# An antibody Fv against acetolactate synthase

The starting design is an antibody Fv that sits across helices, strands and loops of acetolactate synthase from Candidatus Kaiserbacteria, possibly a single domain of the protein. Nothing here is measured: structures and binding effects are computational predictions.

Target: MRYEIRITSENAPGTLYRIAGTMLRKKINIESLHVQEIDPVRHLSQFTIEIFLEPDLMEKLIKQIQRIVEVTEAKYLAIGENGKA

Starting design: VH: EVQLQESGPSLVKPSQTLSLTCSVTGDSLTARAWSWIRKFPGNKLEYMGYIISNGLKGYHPSLKSRISITRDTSKNQHYLQLSSVTTEDTATYYCANKSLTYWGEGTLVTVSA VL: DIVLTQSPATLSVTPGDSVSLSCRASQSIEDQLHWYQQKSHESPRLLIKYASTRLSGIPSRFSGSGSGTDFTLSINSVETEDFGMYFCQQVYEDPRTFGGGTKLEIK

Modelled complex:
Amino acid sequence: MRYEIRITSENAPGTLYRIAGTMLRKKINIESLHVQEIDPVRHLSQFTIEIFLEPDLMEKLIKQIQRIVEVTEAKYLAIGENGKA
Amino acid sequence: EVQLQESGPSLVKPSQTLSLTCSVTGDSLTARAWSWIRKFPGNKLEYMGYIISNGLKGYHPSLKSRISITRDTSKNQHYLQLSSVTTEDTATYYCANKSLTYWGEGTLVTVSA
Amino acid sequence: DIVLTQSPATLSVTPGDSVSLSCRASQSIEDQLHWYQQKSHESPRLLIKYASTRLSGIPSRFSGSGSGTDFTLSINSVETEDFGMYFCQQVYEDPRTFGGGTKLEIK
Repeated sequence: MRYEIRITSENAPGTLYRIAGTMLRKKINIESLHVQEIDPVRHLSQFTIEIFLEPDLMEKLIKQIQRIVEVTEAKYLAIGENGKA
Repeated sequence: EVQLQESGPSLVKPSQTLSLTCSVTGDSLTARAWSWIRKFPGNKLEYMGYIISNGLKGYHPSLKSRISITRDTSKNQHYLQLSSVTTEDTATYYCANKSLTYWGEGTLVTVSA
Repeated sequence: DIVLTQSPATLSVTPGDSVSLSCRASQSIEDQLHWYQQKSHESPRLLIKYASTRLSGIPSRFSGSGSGTDFTLSINSVETEDFGMYFCQQVYEDPRTFGGGTKLEIK
């Protein structure tokens, strides 16, 4: 299944590195990545990431992402099917 | 600048529920995550848990059956409840953001009969 | 749980001395170690995150090094305002844990 992940984080050096490292350790390919500062006053950034993953693994992945100390919000939604399992 | 302040009782009896409020001021509450930390006598720090902005929580496993962290975004407050306290819960309690870059002043809570 | 062992428990020094504080993890935590300072009657203050990244506003005399299991906080030429407690914290896995602290005190 194709998923969109939205992550809000503190806009701090190394945050992208920590997020990308989580994907690498889980052997998940990043199909699309967009990042932008959404609040320059509060120094917040938003990541929009598209991946393919089995639906029963998404809750585990989100829990791994939310553990990153700079991450303040993490959620996902299904945006398409990539063939049925 | 973000400022955090703990409030609540300084004395709690064993078996009761410890309830603390963290009041947050400054331009910080949207899309932020919050934590509670305590410092025992003897300088031992314990990370108790956190809540992220979409309501998901992570708790210390030894506290999981007794702890609740909640928030009220309309009041710019988040809360700690710790049920069934014992004298071993005597500590200074701090609220902080999840990355621990902002800390409250701390409040000493004593659990005593 | 990952145990962090800080040594020494107490360091007695004269201002101007250079010191190193040790934090050892019970298993590899990669670079996922943070350092905090707590002065008397104050809240903890984050100094260094991810072993070596000094936060903005932290004096350059503070530096962190190490990876895996052995980590060091160095203070080059201790100032009088540096006396207090120093704690390490791992953020590699839950529960996140702190070391027992090192007290930096005036000789």

Numbering is sequential along each chain. Binder residues are marked heavy or light; unmarked residues are the target's.

Heavy K98 hydrogen-bonds to the backbone of Q66, I68 and V71, at the end of a helix and in the following loop. Heavy S53 pairs backbone to backbone with strand residue T72, and heavy D27 forms a salt bridge with R42. The light chain meets R18, R67, V69 and E70. Each trial edits the parent sequence, the best design so far.

## Around R42, R67 and E70

Trial 1 makes heavy R32H and light E93K, and predicted binding stays about where it was. Heavy R32, in CDR-H1, only grazes R42 and T72, and histidine grazes just T72. Light 93 loses its faint contact with R67. Such marginal contacts probably make both positions tolerant.

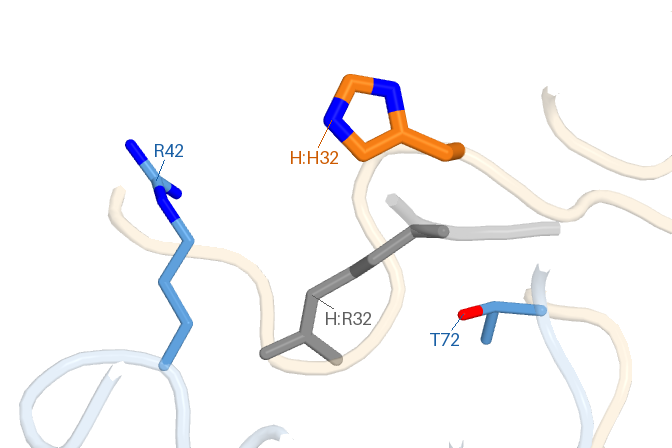
Heavy R32H near R42 and T72, with the old side chain gray, the new one orange and target residues blue. Only one of the repeated predictions is pictured each time, with dashes for its possible hydrogen bonds; some don't hold up in repeat predictions, and the text doesn't count them.

Carrying light Y50W and V91Y in trial 2, the binder is predicted to bind much like the parent sequence. In CDR-L2, tryptophan loses tyrosine's hydrogen bond to E70 but still covers R18 and E70, and reaches P13. Light Y91 stays against V69 and adds a backbone hydrogen bond to R67. Gains and losses may cancel.

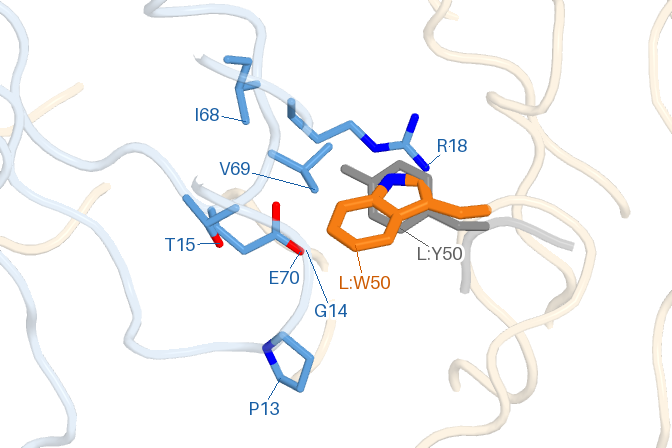
Light Y50W among P13, R18, V69 and E70.

## The heavy-chain loops along Q66, T72 and E10

Once heavy S53T and light E93H are made in trial 3, the modelled interaction is essentially preserved. Threonine keeps serine's bonds to the T72 backbone, adding packing there and a hydrogen bond to E73, without evident benefit. Light 93 still only brushes R67.

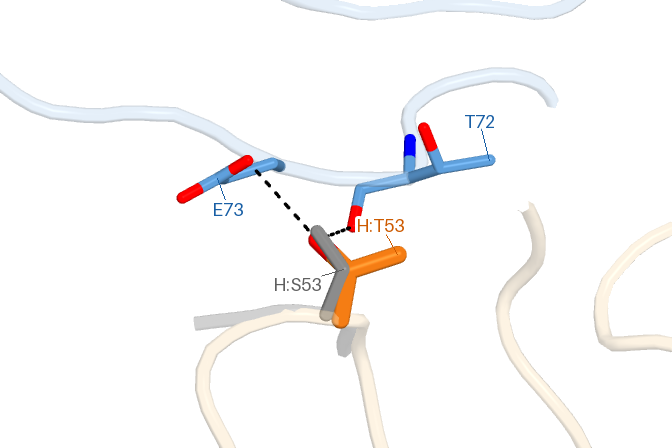
Heavy S53T beside T72 and E73.

Versus the parent sequence, trial 4's heavy S53L and L56Y variant is predicted to be an equally good binder. Leucine trades the hydroxyl's bond for contact with E73 but keeps the backbone pairing, which is presumably what counts. Heavy Y56 extends leucine's contact with Q66 to K63.

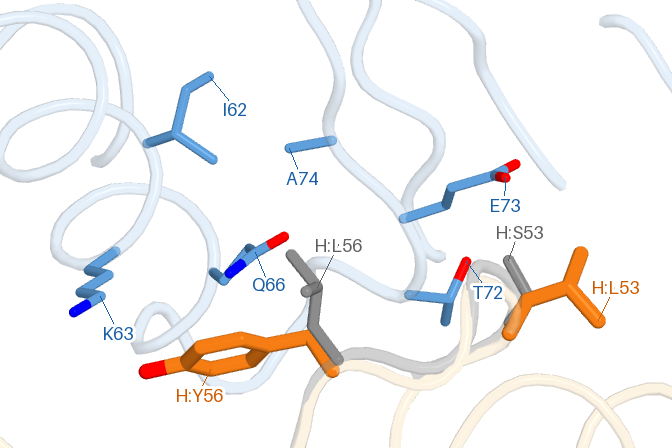
Heavy S53L and L56Y with K63, Q66, T72 and E73.

With heavy I52D and S99R in trial 5, predicted binding gets far worse. Aspartate gives up isoleucine's snug contact with Q66 and T72, and heavy A33 also leaves T72. In CDR-H3, arginine replaces serine's hydrogen bond to E10 with a salt bridge and lies against V69 and E70. Lost nonpolar packing or arginine's bulk could be responsible.

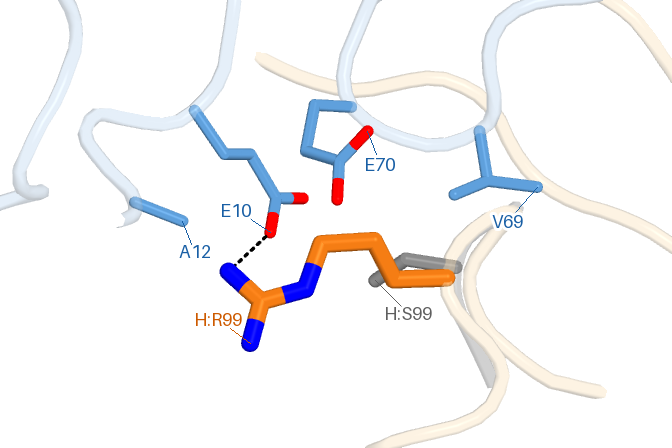
Heavy S99R among E10, A12, V69 and E70.

Carrying heavy Y50D and S53A in trial 6, the binder is expected to match the parent sequence. Aspartate loses tyrosine's hydrogen bond to Q66, apparently a dispensable one. Alanine, like leucine, retains the T72 backbone pairing without a hydroxyl.

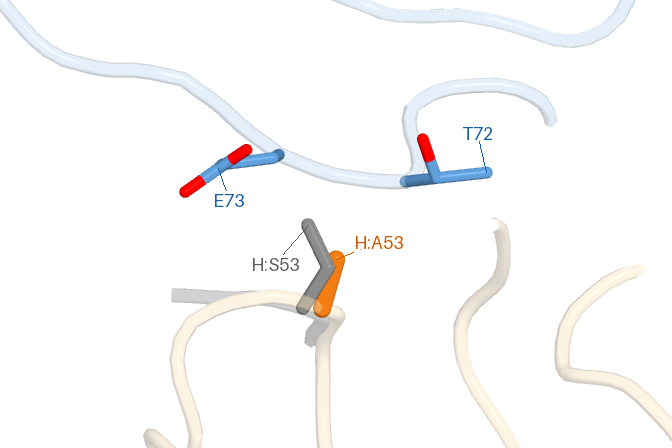
Heavy S53A next to T72 and E73.

Once heavy D27N and S99P are made in trial 7, the computed interaction is severely undermined. Neutral asparagine loses the salt bridge and backbone bond to R42. Proline still meets V69 but cannot hydrogen-bond to E10, and it constrains the loop beside heavy K98. Either loss could explain the drop.

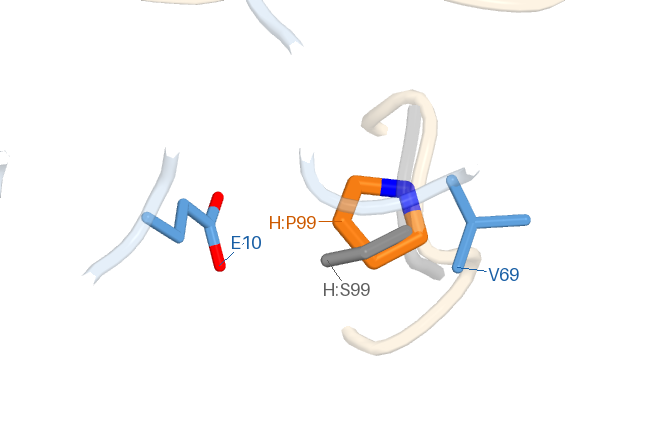
Heavy S99P with E10 and V69.

Trial 8's heavy A31S and L56V variant is predicted to bind about as well as the parent sequence. Serine hydrogen-bonds to R42 where alanine had no lasting contact, while the shorter valine nearly loses Q66. These small changes may offset each other.

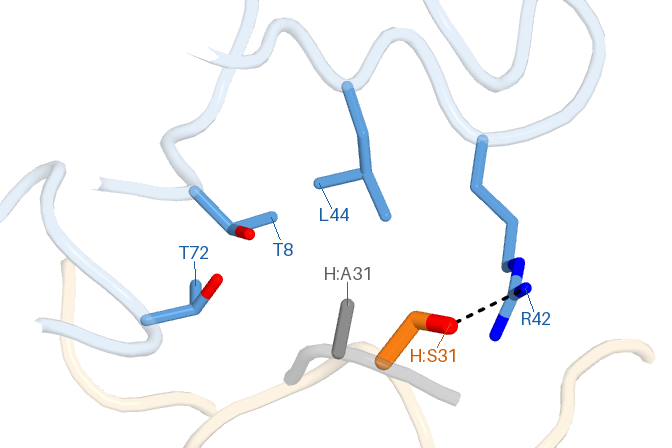
Heavy A31S near T8, R42, L44 and T72.

When it comes to heavy I52M and L56D in trial 9, predicted binding gets better. Methionine keeps isoleucine's contacts with Q66 and T72 and also reaches V71, plausibly because a longer, flexible nonpolar chain fits this surface. Aspartate swaps leucine's packing against Q66 for a hydrogen bond, while heavy Y50 loses its own. Neither edit is tested alone, and both carry forward into the new parent sequence.

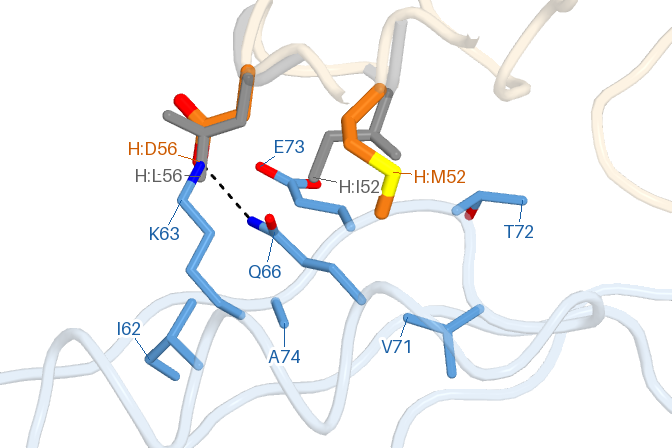
Heavy I52M and L56D with K63, Q66, V71 and T72.

Carrying heavy S53F and light D31G in trial 10, the binder is modelled as binding like the parent sequence. Phenylalanine rests against E73, giving up serine's side-chain bonds to T72 and E73, yet the backbone pairing survives again. Glycine removes the CDR-L1 salt bridge to R18, which seems expendable here.

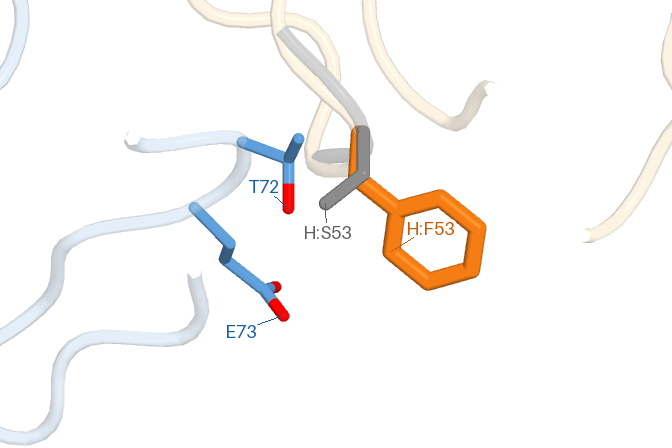
Heavy S53F beside T72 and E73.

Once heavy S28H and A33P are made in trial 11, the predicted interaction is weakened. Histidine turns a glancing contact with R42 into packing and a backbone hydrogen bond, and proline meets T72 as alanine did. Heavy A31 loses contact with R42, but the contacts offer no clear explanation; proline may strain CDR-H1.

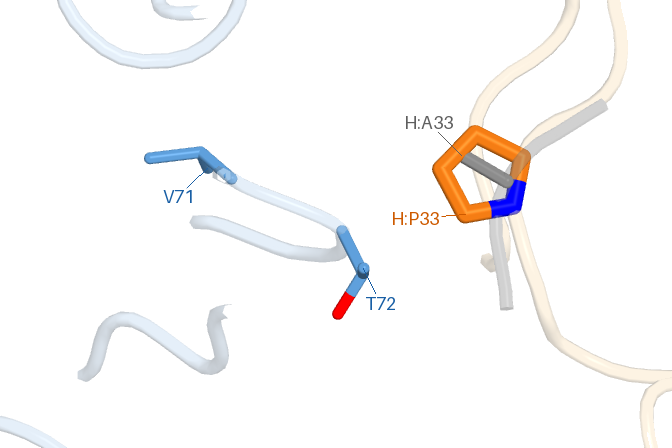
Heavy A33P near V71 and T72.

## The light chain at R18 and E70

Versus the parent sequence, trial 12's light K49W and Y50Q variant is predicted to be much the weaker binder. Tryptophan lies against V69 and E70 but cannot replace the framework lysine's salt bridge to E70. Glutamine touches only R18, losing tyrosine's packing and hydrogen bond with E70, and light D31 lets go of R18. Stripping E70 of its polar partners is the likely cost.

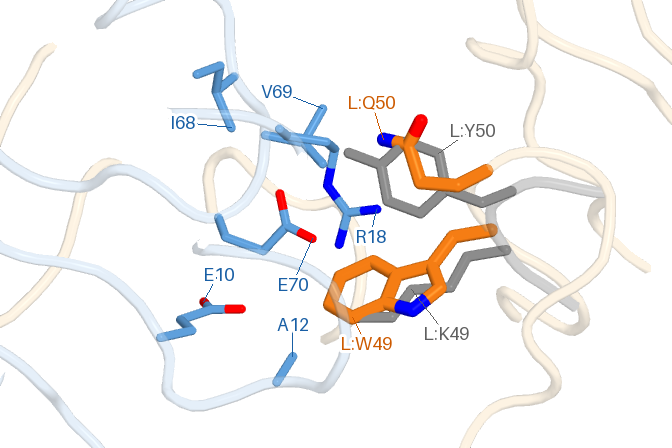
Light Y50Q and K49W around R18, V69 and E70.

With heavy D56Q and light Y50H in trial 13, predicted binding gets worse. Glutamine keeps the hydrogen bond to Q66, though without aspartate's charge. Histidine holds R18 but loses E70, and the light D31 salt bridge goes again. Since tryptophan was tolerated, light 50 may need a ring large enough to span R18 and E70, although the heavy edit could contribute.

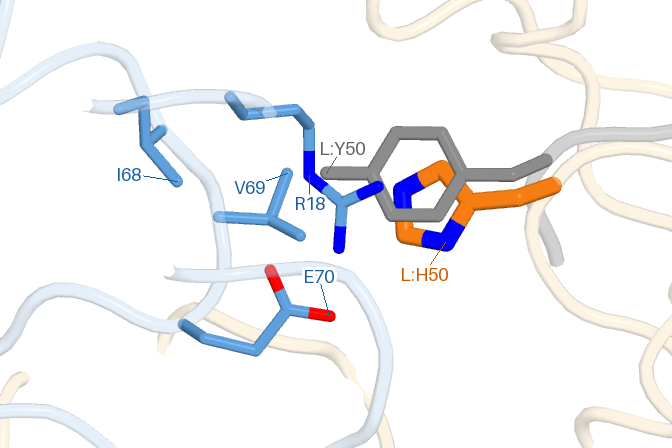
Light Y50H with R18, V69 and E70.

## CDR-H1 beside R42 and L44

Carrying heavy A31L and light Y92F in trial 14, the binder is predicted to bind better than the parent sequence. Alanine touched R42; leucine instead settles against T8 and L44, and its backbone hydrogen-bonds to T72. Heavy S28 and T30 gain hydrogen bonds to R42. Light F92 restores a backbone bond to R67 that had faded in the parent sequence. Covering the strand surface with a nonpolar side chain plausibly helps, though the edits are not separated. Both carry forward.

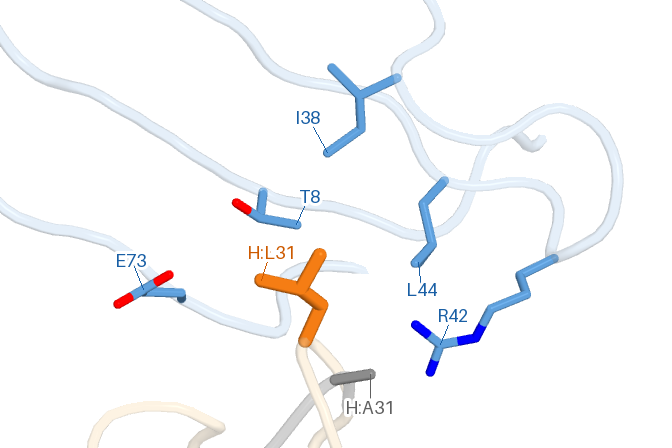
Heavy A31L among T8, I38, R42 and L44.

Once heavy T30Y and A33H are made in trial 15, the predicted interaction is badly undermined. Threonine had hydrogen-bonded to R42, and alanine had rested against T72. The variant cannot be placed reliably, so its contacts are unknown; crowding by the larger rings is only a guess.

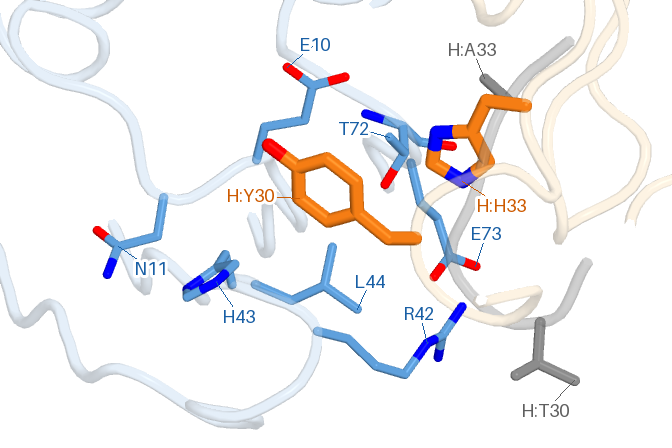
Heavy T30Y and A33H, laid onto the earlier design's pose, near E10, R42, L44 and T72.

## The interface as a whole

The best design comes from trial 14 and carries heavy A31L, I52M and L56D with light Y92F. It is predicted to bind far better than the start, with a confidently modelled interface.

Final design: VH: EVQLQESGPSLVKPSQTLSLTCSVTGDSLTLRAWSWIRKFPGNKLEYMGYIMSNGDKGYHPSLKSRISITRDTSKNQHYLQLSSVTTEDTATYYCANKSLTYWGEGTLVTVSA VL: DIVLTQSPATLSVTPGDSVSLSCRASQSIEDQLHWYQQKSHESPRLLIKYASTRLSGIPSRFSGSGSGTDFTLSINSVETEDFGMYFCQQVFEDPRTFGGGTKLEIK

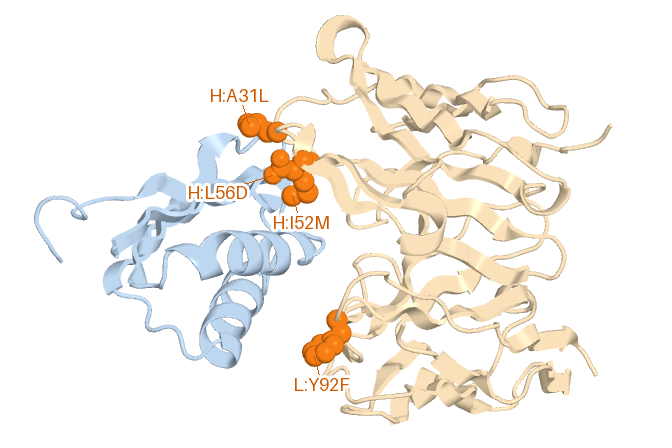
The final complex, with the target pale blue, the binder pale orange and side chains differing from the start as orange spheres.

With edits always paired, single-position preferences remain inferences. The predictions favor nonpolar side chains at heavy 31, against T8 and L44, and at heavy 52, across Q66, V71 and T72, with aspartate at heavy 56 bonding to Q66. They favor keeping heavy D27 and T30 at R42, a small serine at heavy 99 for E10, and light K49 with a large aromatic at light 50 for E70. Heavy K98 and light R96, never edited, hold the backbone around the helix end. Heavy 53 accepts varied side chains while its backbone pairs with T72.

The changes to avoid, by these predictions, are charge at heavy 52, proline or added bulk at heavy 33 and 99, a large ring at heavy 30, and removing the charged partners of R42 and E70.